# A minibinder against a Bacteroidota transposase

The starting design was a helical binder of 75 residues, set against an IS204/IS1001/IS1096/IS1165 transposase DDE domain-containing protein from Bacteroidota. Every structure and binding effect described here was computed, not measured.

Target sequence: MDNNNTSTQTIANLYGLDGKKLQRQYRDYLSEFKDWEYLEQSTKWLVYPQNIGKRLSIDEIALSQGELYTVVTNKKAKGRAGSIVAIISGTKSEEVIKYLKKIPEGKRRLVEEITLVMAGGMKLIAKKSFPRAVQVIDRFHVQQLASDTVQDIRVKYRWQALELENEAIKTAKNNNYQYLAEVFSNGDTRKQLLARSRYLLFKSPDKWTSSQKERAGILFKQYPMIKDQS

Starting binder: MSEEIRKVKELAKKRGLPDIERKMALAERAEKTGDEEIKKMLENLIRFLEGGDNEEAVDDADDLVFVVRRKLRSQ

This is the structural model for those sequences.
Amino acid sequence: MDNNNTSTQTIANLYGLDGKKLQRQYRDYLSEFKDWEYLEQSTKWLVYPQNIGKRLSIDEIALSQGELYTVVTNKKAKGRAGSIVAIISGTKSEEVIKYLKKIPEGKRRLVEEITLVMAGGMKLIAKKSFPRAVQVIDRFHVQQLASDTVQDIRVKYRWQALELENEAIKTAKNNNYQYLAEVFSNGDTRKQLLARSRYLLFKSPDKWTSSQKERAGILFKQYPMIKDQS
Amino acid sequence: MSEEIRKVKELAKKRGLPDIERKMALAERAEKTGDEEIKKMLENLIRFLEGGDNEEAVDDADDLVFVVRRKLRSQ
């Protein structure tokens, strides 16, 4: 059964790799890692020191169950066999550094460049684990953080809409009349507008369907702050 | 937060929504944070599942996954 294909395609986009190849490689490595889950030592880390090279990347991934992993890859391999240098359970800096230091220092010092798919702890991980590497910030990850900010705002507005609806339902019951939800021109209630806008906010407008264009127009009119941040 | 996660898993199983049940593994990784936003989202999810509103439960679970991933990424 396939795990979350969206996560694998996102990783492929970050590295400019064939998504199916990368998905197969991660699945193969993570499947081997999962087979080792019955062995306590193997549930936390896998390292492949032989795959180290001059240019690495650090990224985090989520599997279909929401498990977070720190993945170190060799950029020269471009997703081919041997591209994985390490897979470590979790994203805590001190634990990731602990496991990366199982790679001999001599090999770690060969790394000249390390690309960070930016998170607060990755700078420390790179500094402590690969002391000679120049740190490079991936511009693609910065755009993902901006998109995440827009999604945080959408989620907050959705929660507010749910709270207001709950209060309106309670008021209607207390006054013995039926609650009637506001319905926009496209048929959405306010909570539906906010939920159904989740995916269009990850896309550029030229990729929107006509239905998504209509929804986006209503969304931006109702929530100008979402438009300003997108 | 442990009780809310356990209750969501039980309710999702009862209602035949295995994707929601699986998504609780991610919520479990945030359990020790005690995060109030995550707890409130779990409470909403329970209400939707108890009320039989499966579309809202799916929407709430998707947003929960997004919020949890963001918070865990920042450590």
């Amino acid at each position: 059964m396939d795990n979350n294909n969206t996560s694998t395609q996102t990783i492929a986009n970050l590295y400019g790799l064939d998504g199916k190849k990368l998905q197969r490689q991660y699945r193969d490595y993570l499947s081997e890692f999962k087979d080792w889950e019955y062995l306590e030592q193997s549930t936390k880390w896998l390292v492949y020191p032989q795959n180290i090279g001059k240019r690495l990347s650090i990224d985090e991934i989520a599997l279909s169950q929401g498990e977070l992993y720190t993945v170190v890859t060799n950029k020269k391999a471009k997703g081919r066999a041997g591209s994985i240098v390490a897979i470590i359970s979790g994203t805590k800096s001190e634990e990731v550094i602990k496991y990366l230091k199982k790679i001999p220092e001599g090999k770690r010092r060969l790394v000249e460049e390390i690309t960070l798919v930016m998170a607060g702890g990755m700078k420390l991980i790179a500094k402590k684990s690969f002391p000679r590497a120049v740190q490079v910030i991936d511009r693609f990850h910065v755009q993902q953080l901006a998109s995440d900010t827009v999604q945080d705002i959408r989620v907050k507005y959705r929660w507010q809409a749910l709270e207001l609806e709950n209060e309106a339902i309670k008021t209607a019951k207390n006054n013995n009349y039926q609650y009637l939800a506001e319905v926009f021109s496209n048929g959405d209630t306010r909570k539906q507008l906010l939920a159904r806008s989740r995916y269009l906010l990850f896309k550029s407008p030229d990729k929107w369907t006509s239905s998504q264009k209509e929804r986006a127009g209503i969304l931006f009119k109702q929530y100008p702050m979402i438009k300003d941040q997108s | 937060m442990s009780e809310e996660i356990r209750k969501v898993k039980e309710l999702a199983k009862k209602r035949g929504l295995p994707d929601i049940e699986r998504k609780m593994a991610l919520a479990e990784r945030a359990e020790k944070t005690g995060d109030e936003e995550i707890k409130k989202m779990l409470e909403n999810l329970i209400r939707f599942l108890e009320g039989g509103d499966n579309e809202e439960a799916v929407d709430d679970a998707d947003d929960l996954v997004f919020v949890v991933r963001r918070k865990l990424r920042s450590q």

The binder's fourth helix made most of the interface. Its Glu55, Glu56, Asp60, Asp62 and Asp63 faced a basic patch formed by target Arg154, Arg158, Lys191, Arg196 and Arg198. Further along, binder Phe66, Arg70 and Arg73 met the target helix bearing Asp148 and Asp152. The binder's third helix leaned on target Trp159 and Leu162, and its second reached target Gln65 and Gly66. This design was the first reference, the best so far, from which variants were made and against which they were judged.

## Ala25Val and Arg69Trp

The Ala25Val, Arg69Trp variant was predicted to keep its affinity, and the reference stood. Arg69 had lacked a steady partner, whereas tryptophan lay against target Glu60, Ile61, Ala62 and Met118 in a shifted pose. Position 25 lost a faint touch on target Gln65. The added contact brought no evident net benefit.

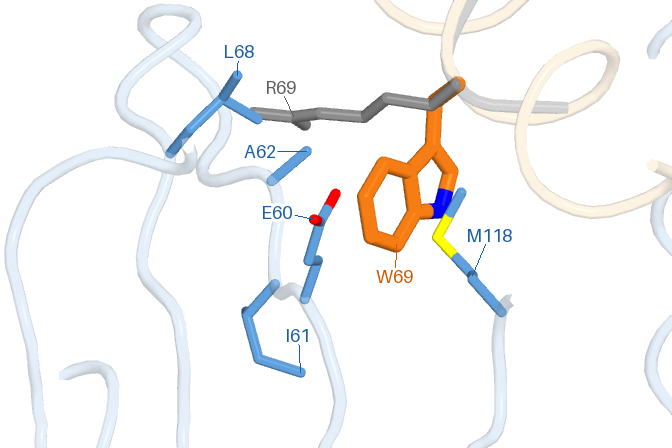
Arg69Trp near target Glu60, Ile61 and Met118, with the old side chain gray, the new one orange and target residues blue. In every panel, a dashed line is a polar contact in that particular model; the text goes by what most predictions agree on, which may be fewer bonds.

## Lys40Arg, Glu55Gln and Asp62Glu

Put simply, Lys40Arg, Glu55Gln and Asp62Glu left predicted binding much as before, and were not kept. Salt bridges to target Glu163, Arg196 and Arg198 disappeared. Binder Arg40 still rested on target Trp159, while binder Glu62 lay along target Arg198 and hydrogen-bonded to target Tyr199, perhaps compensating.

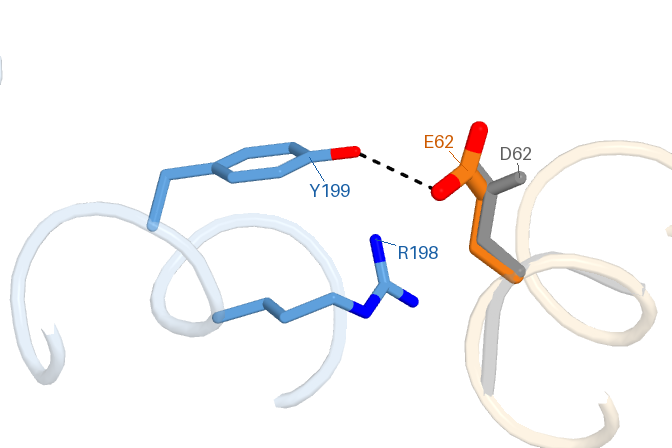
Asp62Glu beside target Arg198 and Tyr199.

## Glu37Phe and Glu56Met

Judged against the reference, the Glu37Phe, Glu56Met variant had a firmer predicted hold, and it became the new reference. In the third helix, Phe37 covered target Val155 as well as Trp159. In the fourth, Met56 gave up salt bridges to target Arg158 and Lys191 but stayed against the lysine. Nonpolar packing plausibly suited these surfaces better than charge, though the pose moved and neither swap was tested alone.

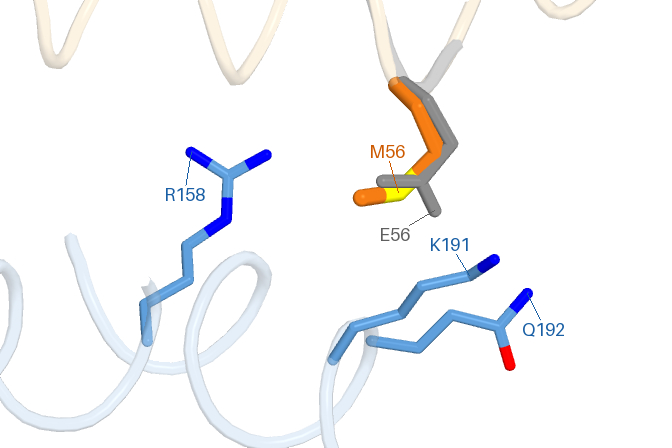
Glu56Met beside target Arg158, Lys191 and Gln192.

## Phe37Gln and Leu72Met

The Phe37Gln, Leu72Met variant was predicted to bind worse and was dropped. Where the phenyl ring had covered target Val155 and Trp159, glutamine only grazed the valine. Position 72 lost a marginal contact with target Leu68, and binder Arg73 parted from target Asp148. Lost aromatic packing was a likely contributor.

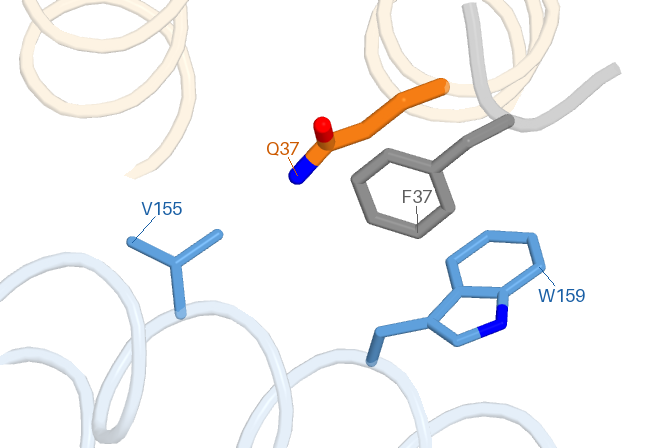
Phe37Gln beside target Val155 and Trp159.

## Lys40His, Asn44Tyr and Phe66Lys

Together, Lys40His, Asn44Tyr and Phe66Lys seemed to hurt predicted binding severely, and were discarded. The variant could not be placed reliably, so its contacts were unknown. Binder Lys40 and Asn44 had touched the target only lightly, but Phe66 had lain across target Asp148, Gln151, Asp152 and Val155. Removing that ring may have cost most, despite the acids available to a lysine.

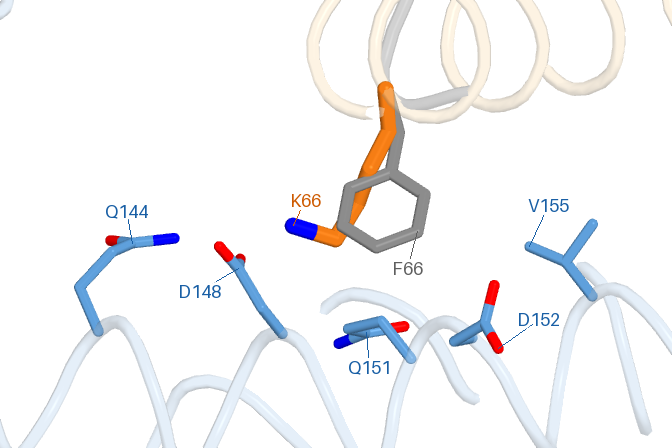
Phe66Lys laid onto the earlier pose, near target Asp148, Gln151, Asp152 and Val155.

## Glu28Asp and Arg73Gln

Next came Glu28Asp and Arg73Gln, which left modelled binding essentially unaffected and the reference unchanged. Position 28 had no stable partner in either form. Glutamine at 73 lost the salt bridge to target Asp148 and most of the contact with target Met118, suggesting that both were dispensable.

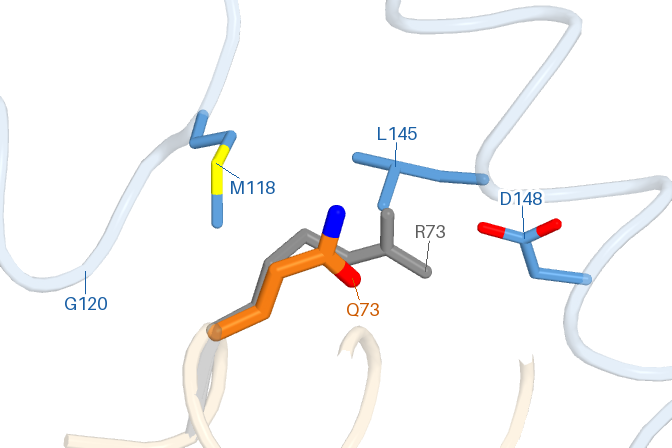
Arg73Gln near target Met118 and Asp148.

## Arg29Asn and Asp59Ser

The Arg29Asn, Asp59Ser variant gained greatly in predicted affinity and became the reference. Position 29 let go of target Gly66. Binder Asp59 had contacted target Ala195 and Arg198, whereas serine hydrogen-bonded to target Arg158. As the pose shifted, binder Met56 also bonded to that arginine, binder Asp60 left it, and binder Phe48 regained target Leu162. A small neutral residue may have seated the fourth helix better, although losing Arg29 could also have helped.

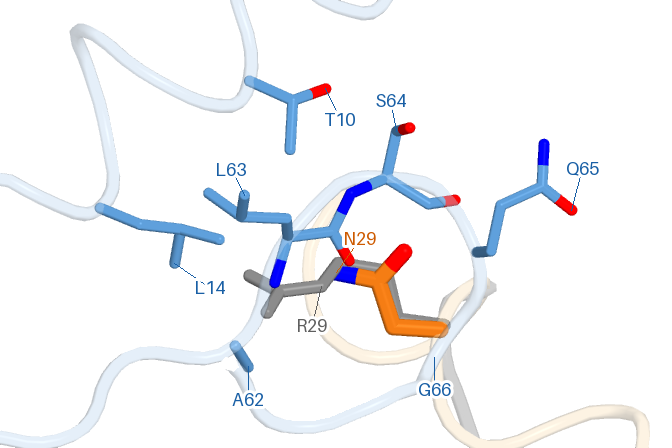
Arg29Asn near target Ser64, Gln65 and Gly66.

## Asn29Arg and Met56Glu

In short, Asn29Arg and Met56Glu made the binder stick less tightly in the prediction, and neither reversion was kept. Binder Arg29 reached target Leu68. Binder Glu56 formed a salt bridge with target Arg158 but surrendered methionine's packing on target Lys191, Gln192 and Ala195, and binder Ser59 lost its hydrogen bonds. Matching the patch's charge was apparently not enough.

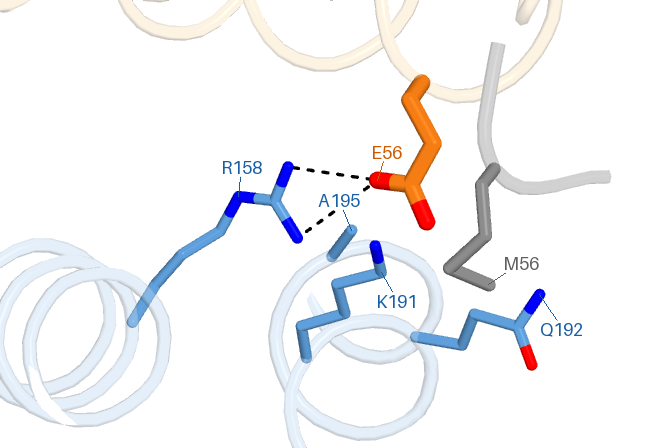
Met56Glu among target Arg158, Lys191, Gln192 and Ala195.

## Ala25Pro, Phe48Val and Phe66His

Compared with the reference, the Ala25Pro, Phe48Val, Phe66His variant had a firmer computed hold, and all three swaps were carried forward. Histidine kept a ring against target Asp148 and Gln151 and hydrogen-bonded to target Asp152, a plausible fit for this polar surface. Binder Pro25 brushed target Ser64, and position 48 left target Leu162. In the altered pose, binder Met41 and Asn44 reached target Trp159 and binder Asn29 met target Ser64, while binder Met56 lost contacts. No single swap could be credited.

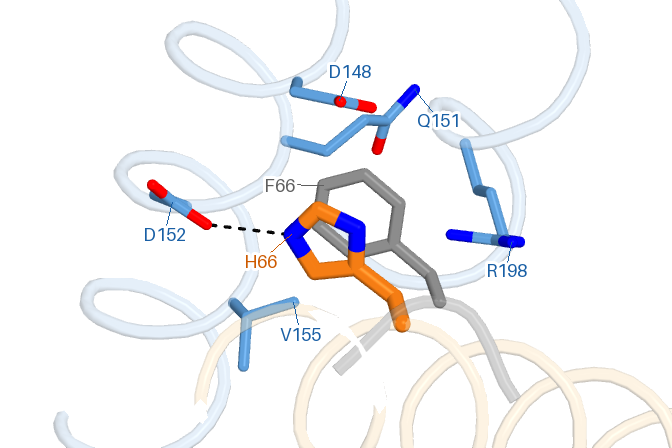
Phe66His beside target Asp148, Gln151 and Asp152.

## Asp60Leu and Ser74Ala

The Asp60Leu, Ser74Ala variant bound worse in the model and was set aside. In this reference, binder Asp60 paired with target Arg158; leucine could lie against the arginine but not balance its charge. Position 74 stayed off the interface, making the lost pair or the accompanying change of pose the likelier cause.

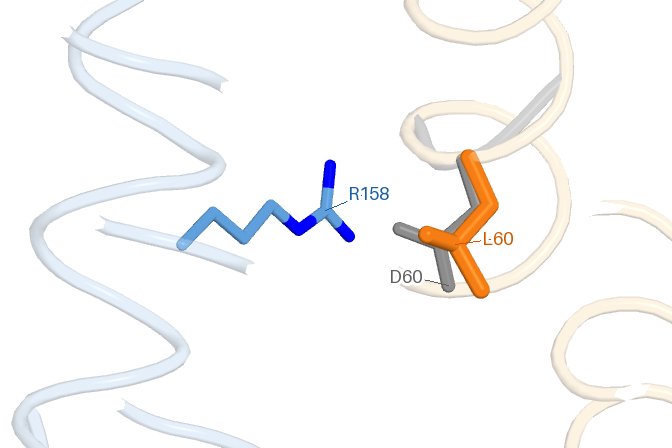
Asp60Leu beside target Arg158.

## Asp63Asn and Val67Pro

Asp63Asn with Val67Pro appeared to harm predicted binding greatly, and the reference stood. No dependable bound arrangement emerged. Binder Asp63 had bridged target Arg154 and Arg198, while binder Val67 had only skimmed target Val155. Asparagine removed the charge and proline probably disturbed the fourth helix, so either could have been responsible.

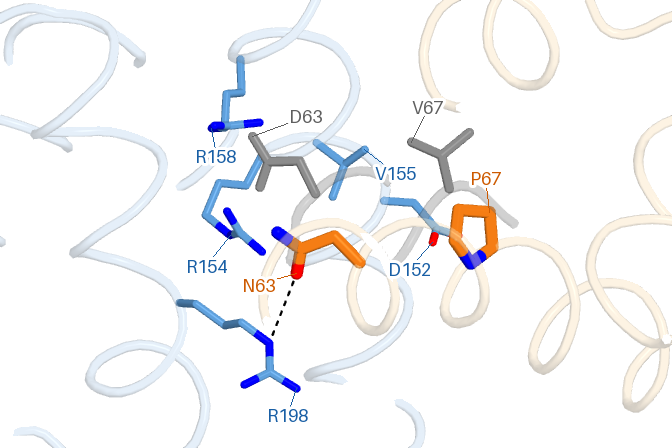
Asp63Asn and Val67Pro with target Arg154, Val155 and Arg198.

## Val48Phe and Asp60Leu

When Val48Phe and Asp60Leu were examined together, expected binding was about unchanged, and neither was adopted. Leucine again replaced the salt bridge to target Arg158 with packing, while the restored phenylalanine reached target Leu162. That contact, or new ones made by binder Asn44 and Met56, may have offset a cost at position 60.

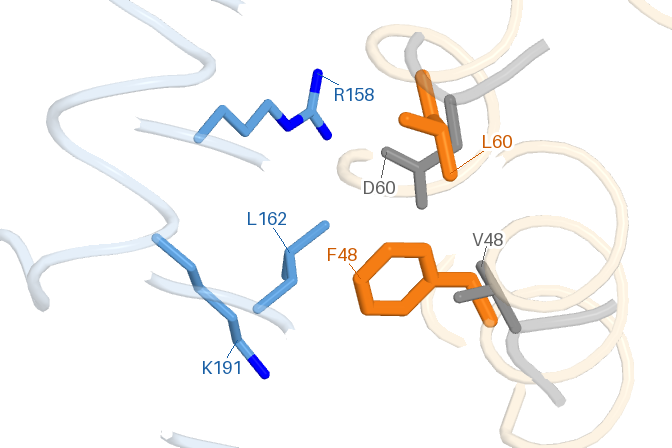
Asp60Leu and Val48Phe with target Arg158, Leu162 and Lys191.

## Pro25Tyr, Phe37His and Asp63Glu

The Pro25Tyr, Phe37His, Asp63Glu variant lost much predicted affinity and was rejected. With the pose displaced, position 25 moved from target Ser64 to Lys92, and position 37 kept target Trp159 but lost Val155. Binder Glu63 paired with target Arg154 and Arg158 instead of Arg154 and Arg198. Both the reduced packing and the redirected charge were plausible causes.

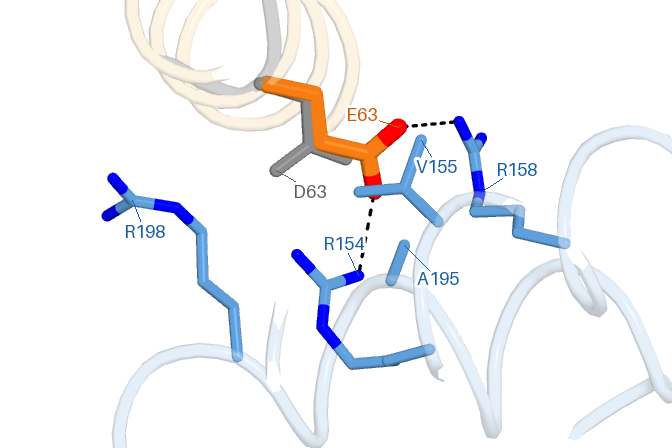
Asp63Glu among target Arg154, Val155, Arg158 and Arg198.

## Leu26Val and Met56Trp

Simply stated, Leu26Val and Met56Trp were predicted to make the binder stick less tightly, and were not retained. Tryptophan extended methionine's contact with target Ala195 to Lys191 and Gln192, and the previously free position 26 grazed target Ser64. The bulk may have pushed the binder aside, since its Glu55 lost target Arg196 and its Asn29 lost target Ser64.

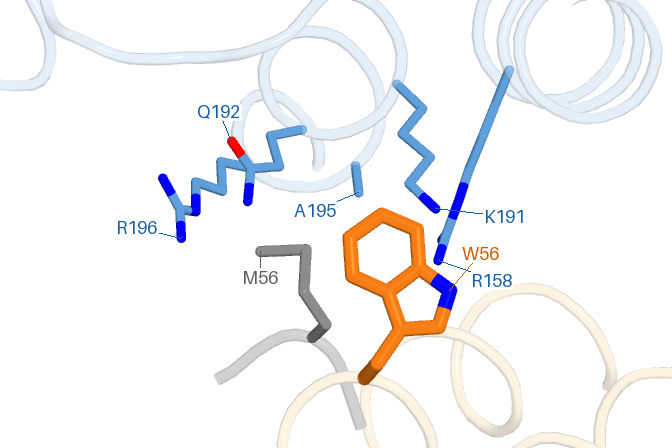
Met56Trp near target Lys191, Gln192, Ala195 and Arg196.

## Leu26Tyr, Lys40Leu and Arg70His

Set against the reference, the Leu26Tyr, Lys40Leu, Arg70His variant had a far looser modelled hold and was dropped. Binder Tyr26 found target Ala62, and position 40 stayed on target Trp159. Binder Arg70 had lain along target Asp148 and paired with target Asp152; the shorter, largely neutral histidine did neither. This loss probably mattered, though binder Phe37 also slipped off target Val155.

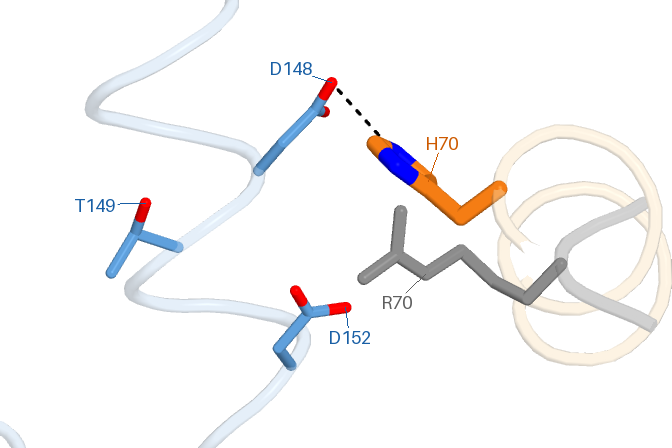
Arg70His near target Asp148, Thr149 and Asp152.

## Val58Ile and Asp63Glu

The Val58Ile, Asp63Glu variant was computed to bind far worse, leaving the reference in place. Position 58 lost only a glancing contact with target Tyr199. Glutamate at 63 again exchanged target Arg198 for Arg158. The repeated large loss suggested that this site was sensitive to side-chain length even with charge preserved.

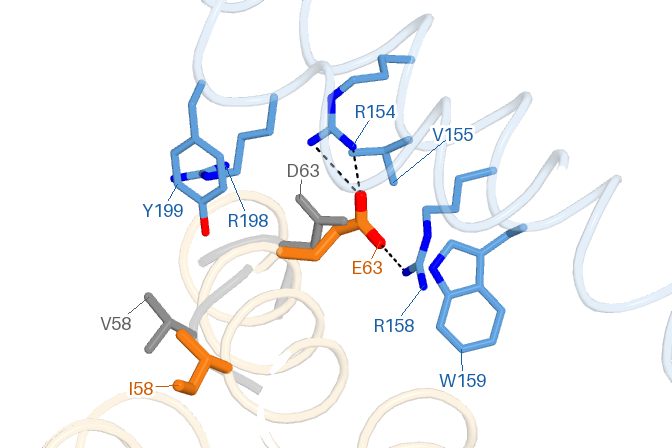
Asp63Glu and Val58Ile with target Arg154, Arg158, Arg198 and Tyr199.

## Asn29Ala and Asn54Leu

Asn29Ala and Asn54Leu seemed not to matter for predicted binding, and were not taken up. In the reference, binder Asn29 hydrogen-bonded to the target backbone from Leu63 to Gly66, whereas alanine made no lasting contact. Position 54 remained unengaged. The contacts did not explain this tolerance.

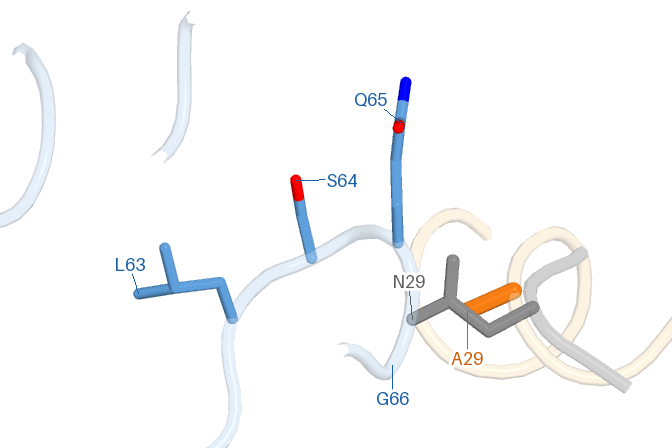
Asn29Ala beside target Leu63, Ser64, Gln65 and Gly66.

## What the target favored

The best design carried Ala25Pro, Arg29Asn, Glu37Phe, Phe48Val, Glu56Met, Asp59Ser and Phe66His. It was predicted to bind far better than the start, with a confidently modelled interface.

Its sequence: MSEEIRKVKELAKKRGLPDIERKMPLAENAEKTGDEFIKKMLENLIRVLEGGDNEMAVSDADDLVHVVRRKLRSQ

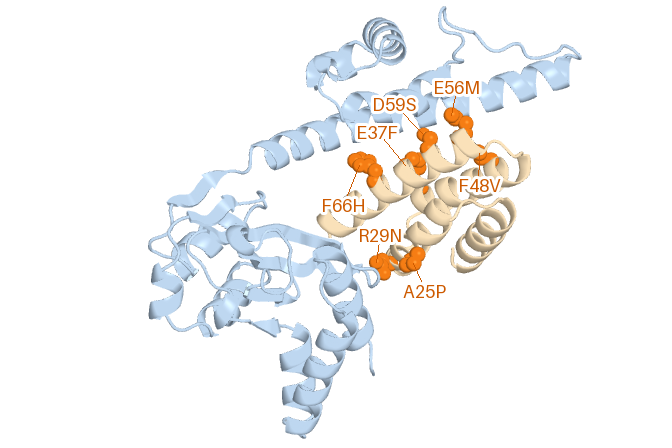
The final complex, with the target pale blue, the binder pale orange and side chains that differ from the start as orange spheres.

The predictions favored an interface carried by the binder's fourth helix, although grouped swaps left each preference an inference. Toward the target's basic patch, they favored aspartate at 63, methionine at 56, a small polar serine at 59 and, less clearly, aspartate at 60. Toward target Asp148 and Asp152, they favored a ring at 66, with histidine in the best design, and a long, positive arginine at 70. On the third helix, they favored phenylalanine at 37 over target Val155 and Trp159.

They disfavored variants with glutamate at 63, asparagine at 63 combined with proline at 67, polar residues at 37, glutamate or tryptophan at 56, lysine at 66 or histidine at 70. Contacts gained at binder position 69, or lost from Asn29 and Arg73, made little apparent difference, so more contact did not by itself mean tighter predicted binding.